Q: The target is a VOC domain-containing protein: MKPNRSIPASTVIPVLIYPDVREAVAWLGAAFGFVERVRIGEDHRAQLSFGDGAMIVGDVRKDRRPPRPGEVTHSVIVRVKDVRAHCEQARRHGARIVMEPADFEYGERQYTAEDLAGHQWTFSETIADVAPEEWGGTSVTPH

The starting nanobody is: QVQLQESGGGLVQPGGSLRLSCAASGTLEDLYYMGWYRQAPGKERELVASITTDGITNYAESVEGRFTISRDNVKNTLYLQMNSLKPEDTAMYYCRDFRYGSWGQGTQVTVSS

The predicted pose of the binder on its target:
């Protein structure tokens, strides 16, 4: 992939919409551990990183806004090293914990939180290497 | 579509107390996360305290132990009890709804001898 310093290196980059970009950047940093890499305008857009992943914080537009209360229109999964510690930090900063940390048969310990603007996030810690067939999945071989 | 109105500001001597209130009206669905900001002349707005509907609070270091945020989820009212006030607390205080991005018009708190 050609390098460009103006875009994160990640291949898939979610863009999430917030009422106030600077407030969201501060909150996502404090609650979830994201780090700002690029600021665009005073309050227009920011790019955040977490490990080798990234996301974009965007402002409200005529045709884009944060999710409605109680409706899940999307979810983002973020892998973390210690999901229980991560959950407590998020809770302390006002994230709404939708699902408390739990262990799942596919080898992940996960919790789900709603951020300050209602976006849903699942944070996931790998606790075992499990074949999809052990929990009802099917491995698909690309052609 | 959330409207916020602050009240309770005023002039007070150092060491005194004030209680700020913020009434919320309009579309009140899921006002889970609310807070108080303040802005002193020539400074940026800063988060003072925040609270969830579940009662989880966070405070700026400069006010911890002196200020108490609370909310009445039935009345949709947010409060800031400010004790042991210092001249450094002089600012315009704003109520904030993080979900919809609403601000109130502000209420002035002035701490001076």
């Amino acid at each position: 992939m050609k390098p460009n310093r103006s875009i994160p290196a990640s291949t898939v980059i979610p863009v999430l919409i917030y009422p106030d970009v600077r407030e969201a950047v501060a909150w996502l940093g404090a609650a979830f551990g994201f780090v700002e890499r690029v600021r665009i305008g005073e309050d227009h857009r920011a790019q955040l990183s977490f490990g080798d992943g990234a996301m974009i914080v965007g402002d409200v537009r005529k045709d884009r806004r944060p999710p409605r209360p109680g409706e899940v229109t999307h979810s983002v999964i973020v892998r973390v090293k210690d999901v229980r510690a991560h959950c407590e930090q998020a809770r302390r900063h006002g994230a709404r914990i939708v699902m408390e940390p739990a262990d799942f048969e596919y080898g992940e310990r996960q919790y789900t939180a709603e951020d300050l603007a209602g976006h849903q996030w699942t944070f996931s810690e790998t606790i075992a290497d499990v074949a999809p067939e052990e929990w009802g999945g099917t491995s698909v071989t690309p052609h | 579509q959330v409207q916020l109105q602050e009240s309770g500001g005023g002039l007070v001597q150092p060491g005194g107390s004030l209680r700020l209130s913020c009434a919320a009206s309009g579309t009140l669905e899921d006002l889970y996360y609310m807070g108080w900001y303040r802005q002193a002349p020539g400074k940026e707005r800063e988060l003072v305290a925040s609270i969830t509907t579940d009662g989880i609070t966070n405070y700026a270091e400069s006010v911890e132990g002196r200020f108490t945020i609370s909310r009445d989820n039935v009345k949709n009212t947010l409060y800031l009890q400010m004790n042991s006030l210092k001249p450094e607390d002089t600012a315009m205080y704003y109520c904030r709804d993080f979900r919809y991005g609403s601000w109130g018009q502000g209420t002035q708190v002035t701490v001076s001898s």

All structures and outcomes here are a model's predictions, plausible but unverified.

The first candidate is R99F. In CDR3, binder Arg99 forms a salt bridge with target Glu114, hydrogen-bonds to the backbone of Pro67 and Ala117, and lies against Pro69, Ala117 and Gly118. Is this an improvement or a regression in predicted binding?

A: A large regression, with no reliable pose. Phenylalanine can form neither the salt bridge nor those hydrogen bonds, which probably anchor the loop.

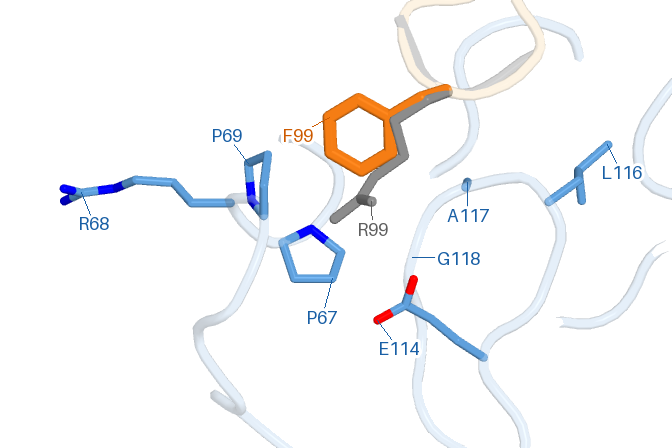
R99F is overlaid on the earlier pose, with the old side chain gray, the new one orange, and target residues including Pro67, Glu114 and Ala117 blue. These views use one predicted model apiece and draw its polar contacts as dashes; the discussion ignores those that don't recur across predictions.

Q: Binder Glu29, in CDR1, grazes target Pro69. Is E29Y predicted to bind more strongly or more weakly than the running best?

A: Far more weakly, and its placement becomes uncertain. So faint a contact doesn't explain the loss.

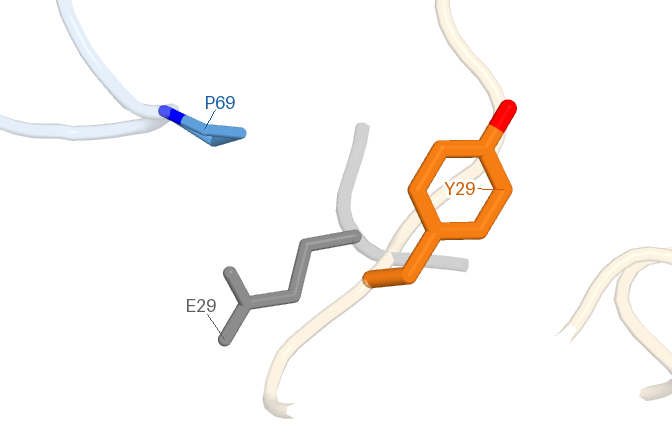
E29Y is shown beside target Pro69.

Q: Binder Met34, in CDR1, has no lasting target contact. Does M34L leave the target more firmly bound in the model?

A: Yes, more firmly, so it becomes the running best. Leu34 makes no lasting contact either, while binder Asp30 loses its salt bridge to target Arg96 and eases away from Pro69 and the like-charged Glu114. The mutation may act by shifting the loop.

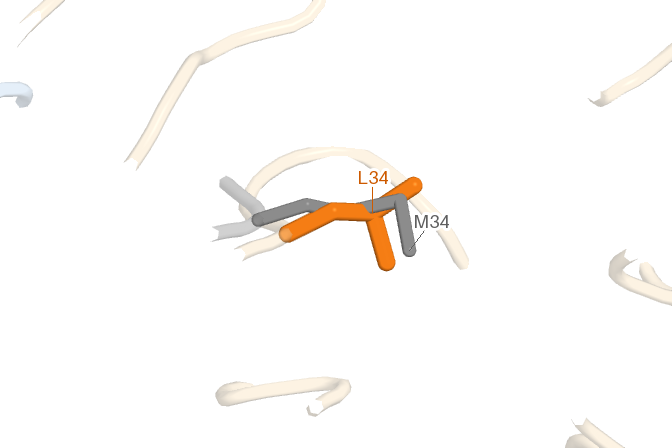
M34L is shown with no target residue nearby.

Q: Binder Ile56, in CDR2, rests against target Arg92. Does I56W improve predicted binding or set it back?

A: It sets it far back, leaving no convincing pose. Tryptophan is probably too bulky beside this helix.

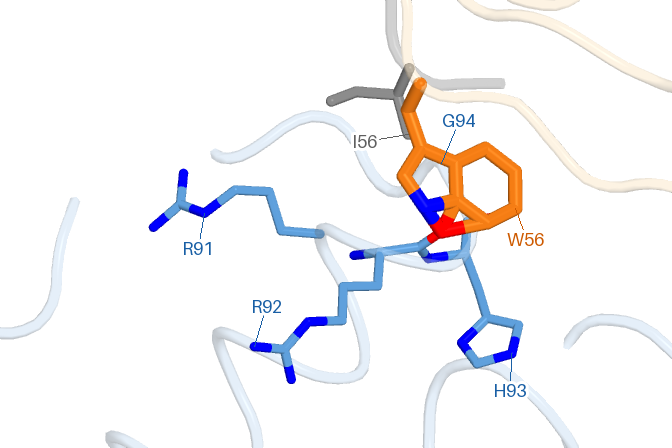
I56W is shown with target Arg91 through Gly94.

Q: Binder Gly101, in CDR3, just brushes target Pro19. Which describes G101I, a stronger or a weaker predicted binder?

A: A much weaker one, with no dependable placement. A branched side chain may crowd the site or restrict a backbone shape that glycine allows.

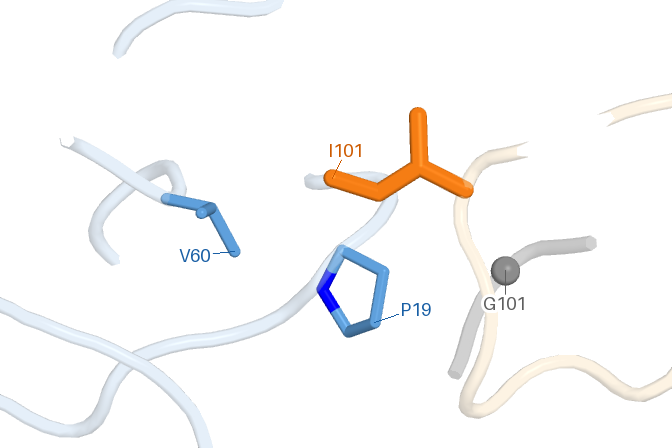
G101I is shown with target Pro19 and Val60.

Q: Binder Tyr33, in CDR1, lies against target Trp27 and Leu116 and hydrogen-bonds to Trp27 and the His93 backbone. Is Y33T expected to hold more firmly?

A: No, far less firmly, and no clear pose emerges. Short, polar threonine probably covers this hydrophobic patch poorly.

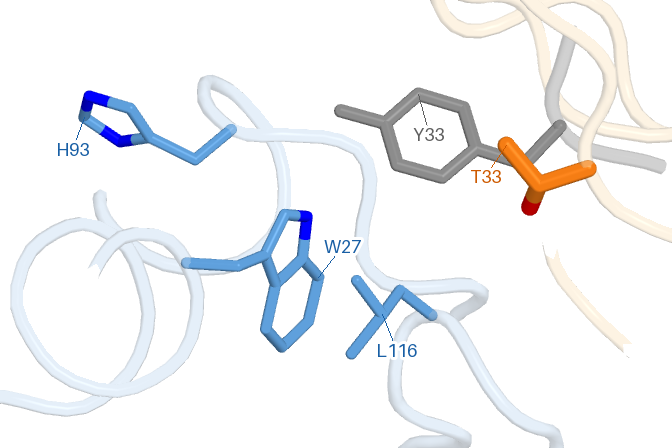
Y33T is shown with target Trp27, His93 and Leu116.

Q: Next come D30G, I56V and G101A together. Binder Asp30 and Gly101 skim target Pro69 and Pro19 respectively, and binder Ile56 meets target Arg92. Is that an improvement or a regression?

A: A predicted regression. Gly30 still skims Pro69, Val56 meets target Gly94, and Ala101 settles against Pro19. Binder Tyr33 and Asn58 lose their hydrogen bonds to target Trp27, His93 and Arg92, although new ones reach the backbone of Gly94 and Ala117. No single mutation can be blamed.

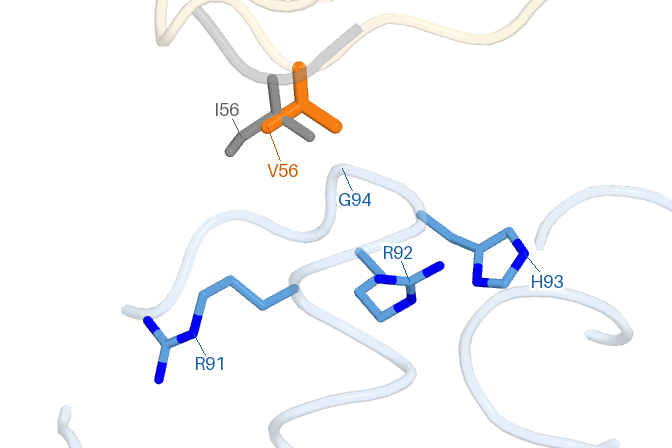
I56V is shown with target Arg91 through Gly94.

Q: Binder Thr53, in CDR2, makes no persistent target contact. Is T53S stronger or weaker in predicted binding?

A: Stronger, and it joins M34L in the running best. Ser53 also stays off the target, so the contacts don't explain the gain.

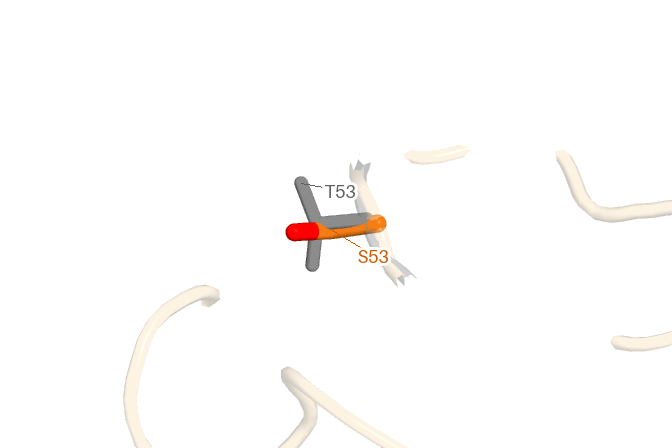
T53S is shown with no target residue nearby.

Q: Now E29R, Y32F and Y33W are combined. Binder Glu29 currently rests on target Pro69 and binder Tyr32 on target Arg96, while Tyr33 engages target Trp27, His93 and Leu116. Is the modelled hold firmer?

A: No, much looser, with no trustworthy pose. The charge reversal or the larger ring could be responsible, but this candidate can't separate the mutations.

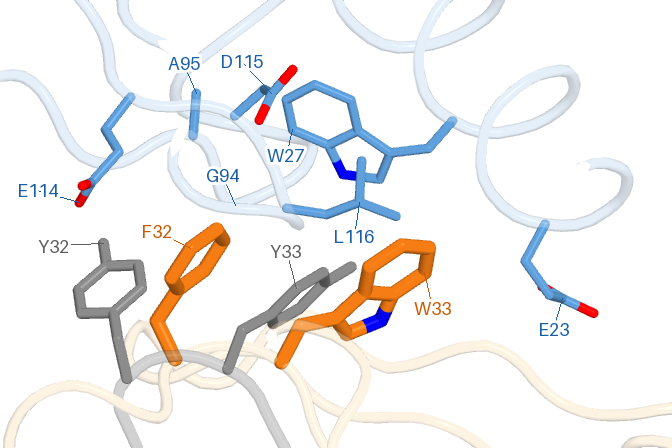
Y33W and Y32F are shown with target residues including Trp27, Ala95 and Leu116.

Q: Binder Thr52, in CDR2, sits against target Gly94. Is T52S a step forward or back in predicted binding?

A: A long step back. Ser52 hardly reaches Gly94, which binder Ile56 now contacts, and binder Asn58 loses its hydrogen bond to the target's Arg92 backbone. Threonine's methyl group likely fills the space beside the glycine.

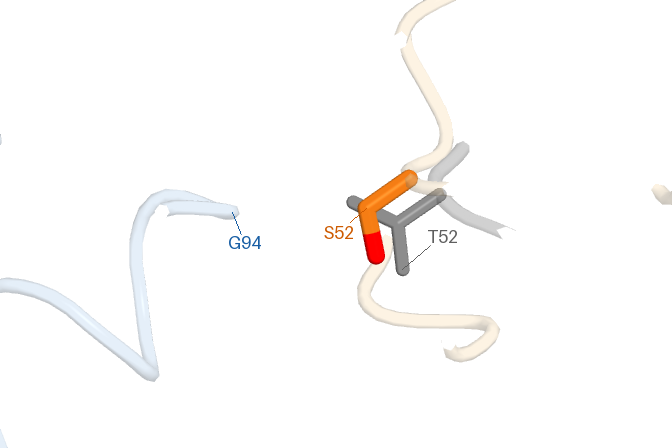
T52S is shown beside target Gly94.

Q: Binder Tyr100, in CDR3, lightly touches target Pro19 and Pro69. Is Y100L a stronger or a weaker predicted binder?

A: A weaker one. Leu100 keeps no stable contact, and binder Arg99 loses its hold on target Pro67 and Pro69 while nearing the target's like-charged Arg96. The tyrosine may help position its neighbour.

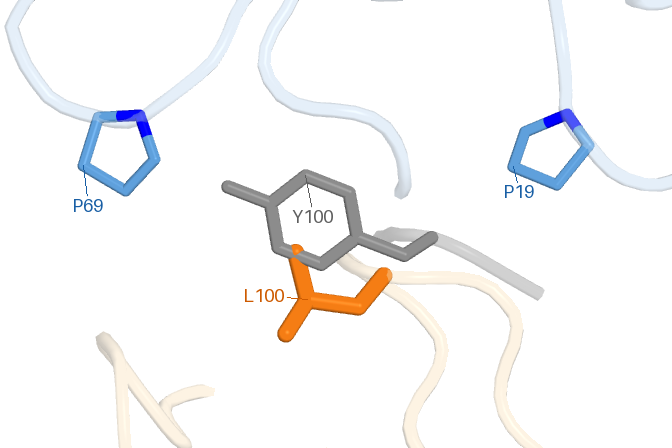
Y100L is shown with target Pro19 and Pro69.

Q: The binder's own Arg96, in CDR3, forms salt bridges with target Asp20 and Glu23. Does R96Y give a firmer predicted grip?

A: No, a far weaker one, without a reliable pose. Neutral tyrosine presumably leaves those acids without a charged partner.

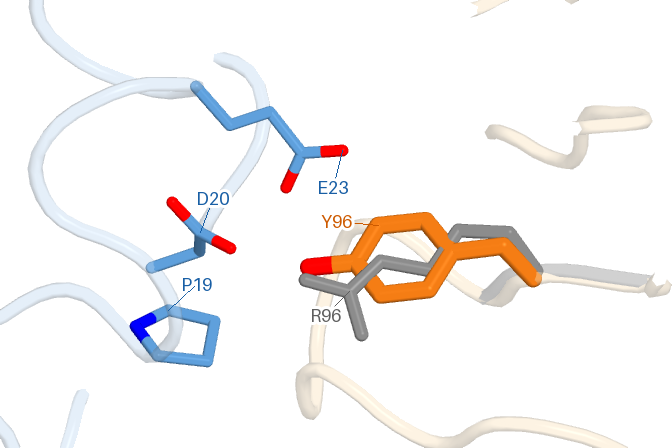
R96Y is overlaid on the earlier pose near target Pro19, Asp20 and Glu23.

Q: Binder Asp30 only grazes target Pro69. Is D30N an improvement or a regression?

A: A large predicted regression. Asn30 lies closer against Pro69 and binder Arg99 gains contacts, but binder Glu29 leaves Pro69 and binder Arg96 loses its salt bridge to target Asp20. Aspartate's charge may help set the loop's position.

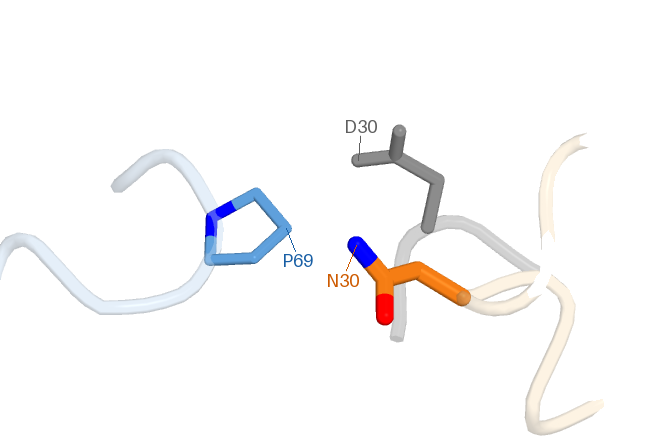
D30N is shown beside target Pro69.

Q: D30S replaces that same lightly engaged aspartate. Is computed binding stronger or weaker?

A: Much weaker. Ser30 has no lasting contact, although CDR3 gains contacts with target Pro69, Ala117 and Gly118. Those changes don't explain the drop, but the negative charge is again gone.

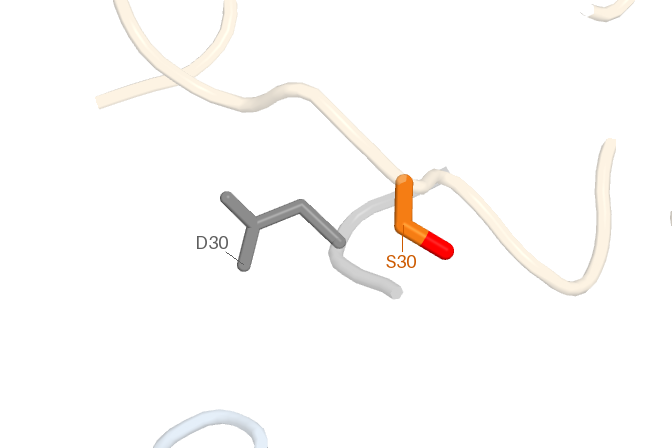
D30S is shown with the old binder overlaid on the new pose and no target residue nearby.

Q: Binder Phe98, in CDR3, presses against target Glu23 and Leu116. Is F98E predicted to bind more firmly?

A: No, far less firmly, and it can't be placed with confidence. Glutamate likely repels Glu23 and removes hydrophobic cover from Leu116.

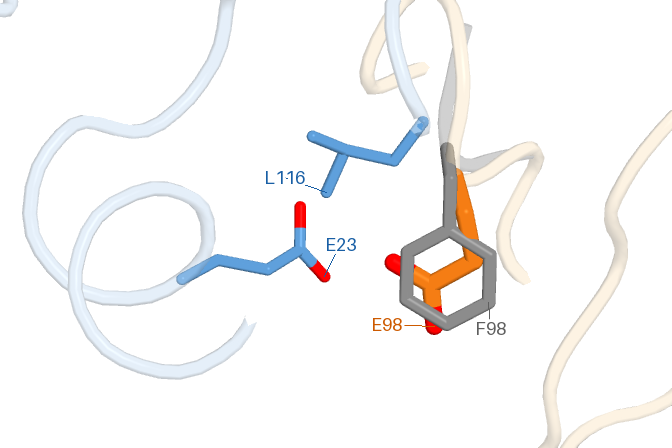
F98E is overlaid on the earlier pose near target Glu23 and Leu116.

Q: D30W puts a large ring where binder Asp30 skims target Pro69. Does predicted binding improve or regress?

A: It regresses sharply. Trp30 lies on Pro69 but seems to displace binder Glu29 and Arg99 from it, and Arg99 loses its hydrogen bond to target Pro67. This mutation also removes the charge.

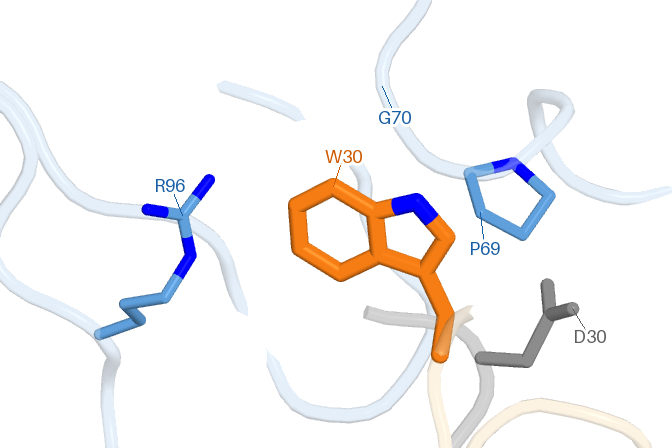
D30W is shown with target Pro69, Gly70 and Arg96.

Q: Y33W alone replaces the binder tyrosine that engages target Trp27, His93 and Leu116. Is it a stronger or a weaker predicted binder?

A: A far weaker one, with no clear pose. Tryptophan is probably too large here, which could also account for the earlier combination containing it.

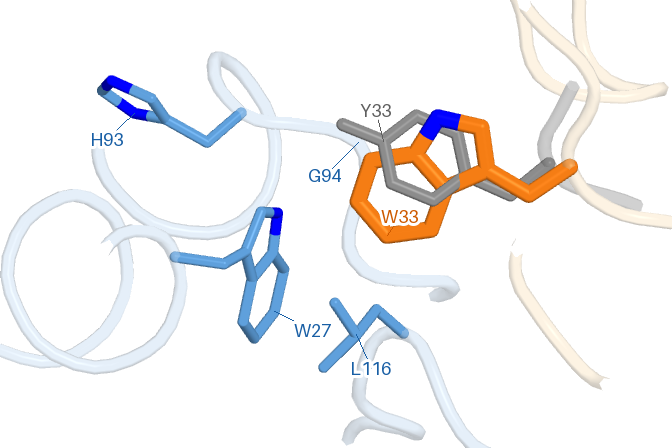
Y33W is shown with target Trp27, His93, Gly94 and Leu116.

Q: What about Y32F, Y33L and N58I together? Binder Tyr32 rests on target Arg96, Tyr33 engages that same patch, and Asn58 in CDR2 hydrogen-bonds to the target's Arg92 backbone. Is the target held more firmly in the model?

A: Yes, more firmly, making this the running best. Phe32 lies against target Ala95 and Arg96, Ile58 meets target His93, and Leu33 only brushes target Trp27, Gly94 and Leu116. New nonpolar packing may outweigh the lost hydrogen bonds, though no one mutation can take the credit.

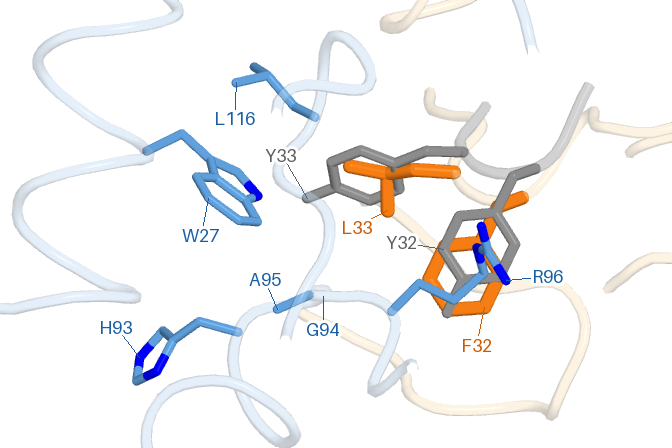
Y33L and Y32F are shown with target residues including Trp27, Ala95, Arg96 and Leu116.

Q: Which design is best overall?

A: The one carrying Y32F, Y33L, M34L, T53S and N58I. It is predicted to bind far better than the start, with moderate confidence in its interface. Its sequence is: QVQLQESGGGLVQPGGSLRLSCAASGTLEDLFLLGWYRQAPGKERELVASITSDGITIYAESVEGRFTISRDNVKNTLYLQMNSLKPEDTAMYYCRDFRYGSWGQGTQVTVSS

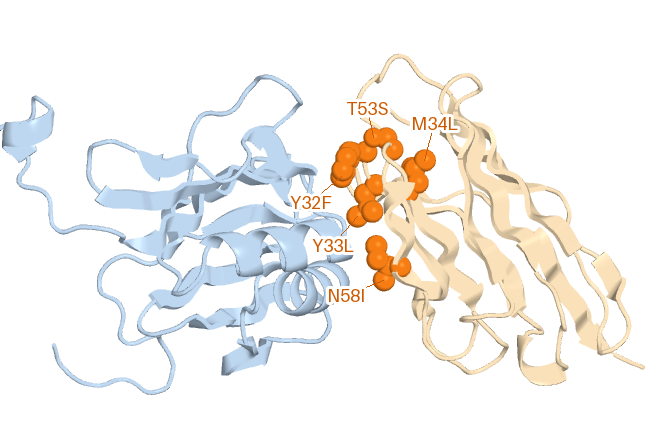
The final complex shows the target in pale blue, the binder in pale orange and the mutated side chains as orange spheres.

Q: What does this target want from a binder?

A: The predictions favor arginines at binder positions 96 and 99, paired with target Glu23 and Glu114, and hydrophobic Phe98 against target Leu116. Framework Tyr37 also hydrogen-bonds to Glu23, though no candidate tests it. Around that core, they favor snug packing, with binder Thr52, Ile56 and Ile58 on target Gly94, Arg92 and His93, and binder Phe32 on target Ala95 and Arg96. Phe32, Leu33 and Ile58 are supported only as a set, while Leu34 and Ser53 seem to help indirectly.

They also favor keeping binder Glu29, Asp30, Tyr100 and Gly101, despite their modest contacts. They disfavor tryptophan at binder positions 30, 33 or 56, threonine at 33, serine at 52, an acid at 98, and an aromatic ring in place of either arginine.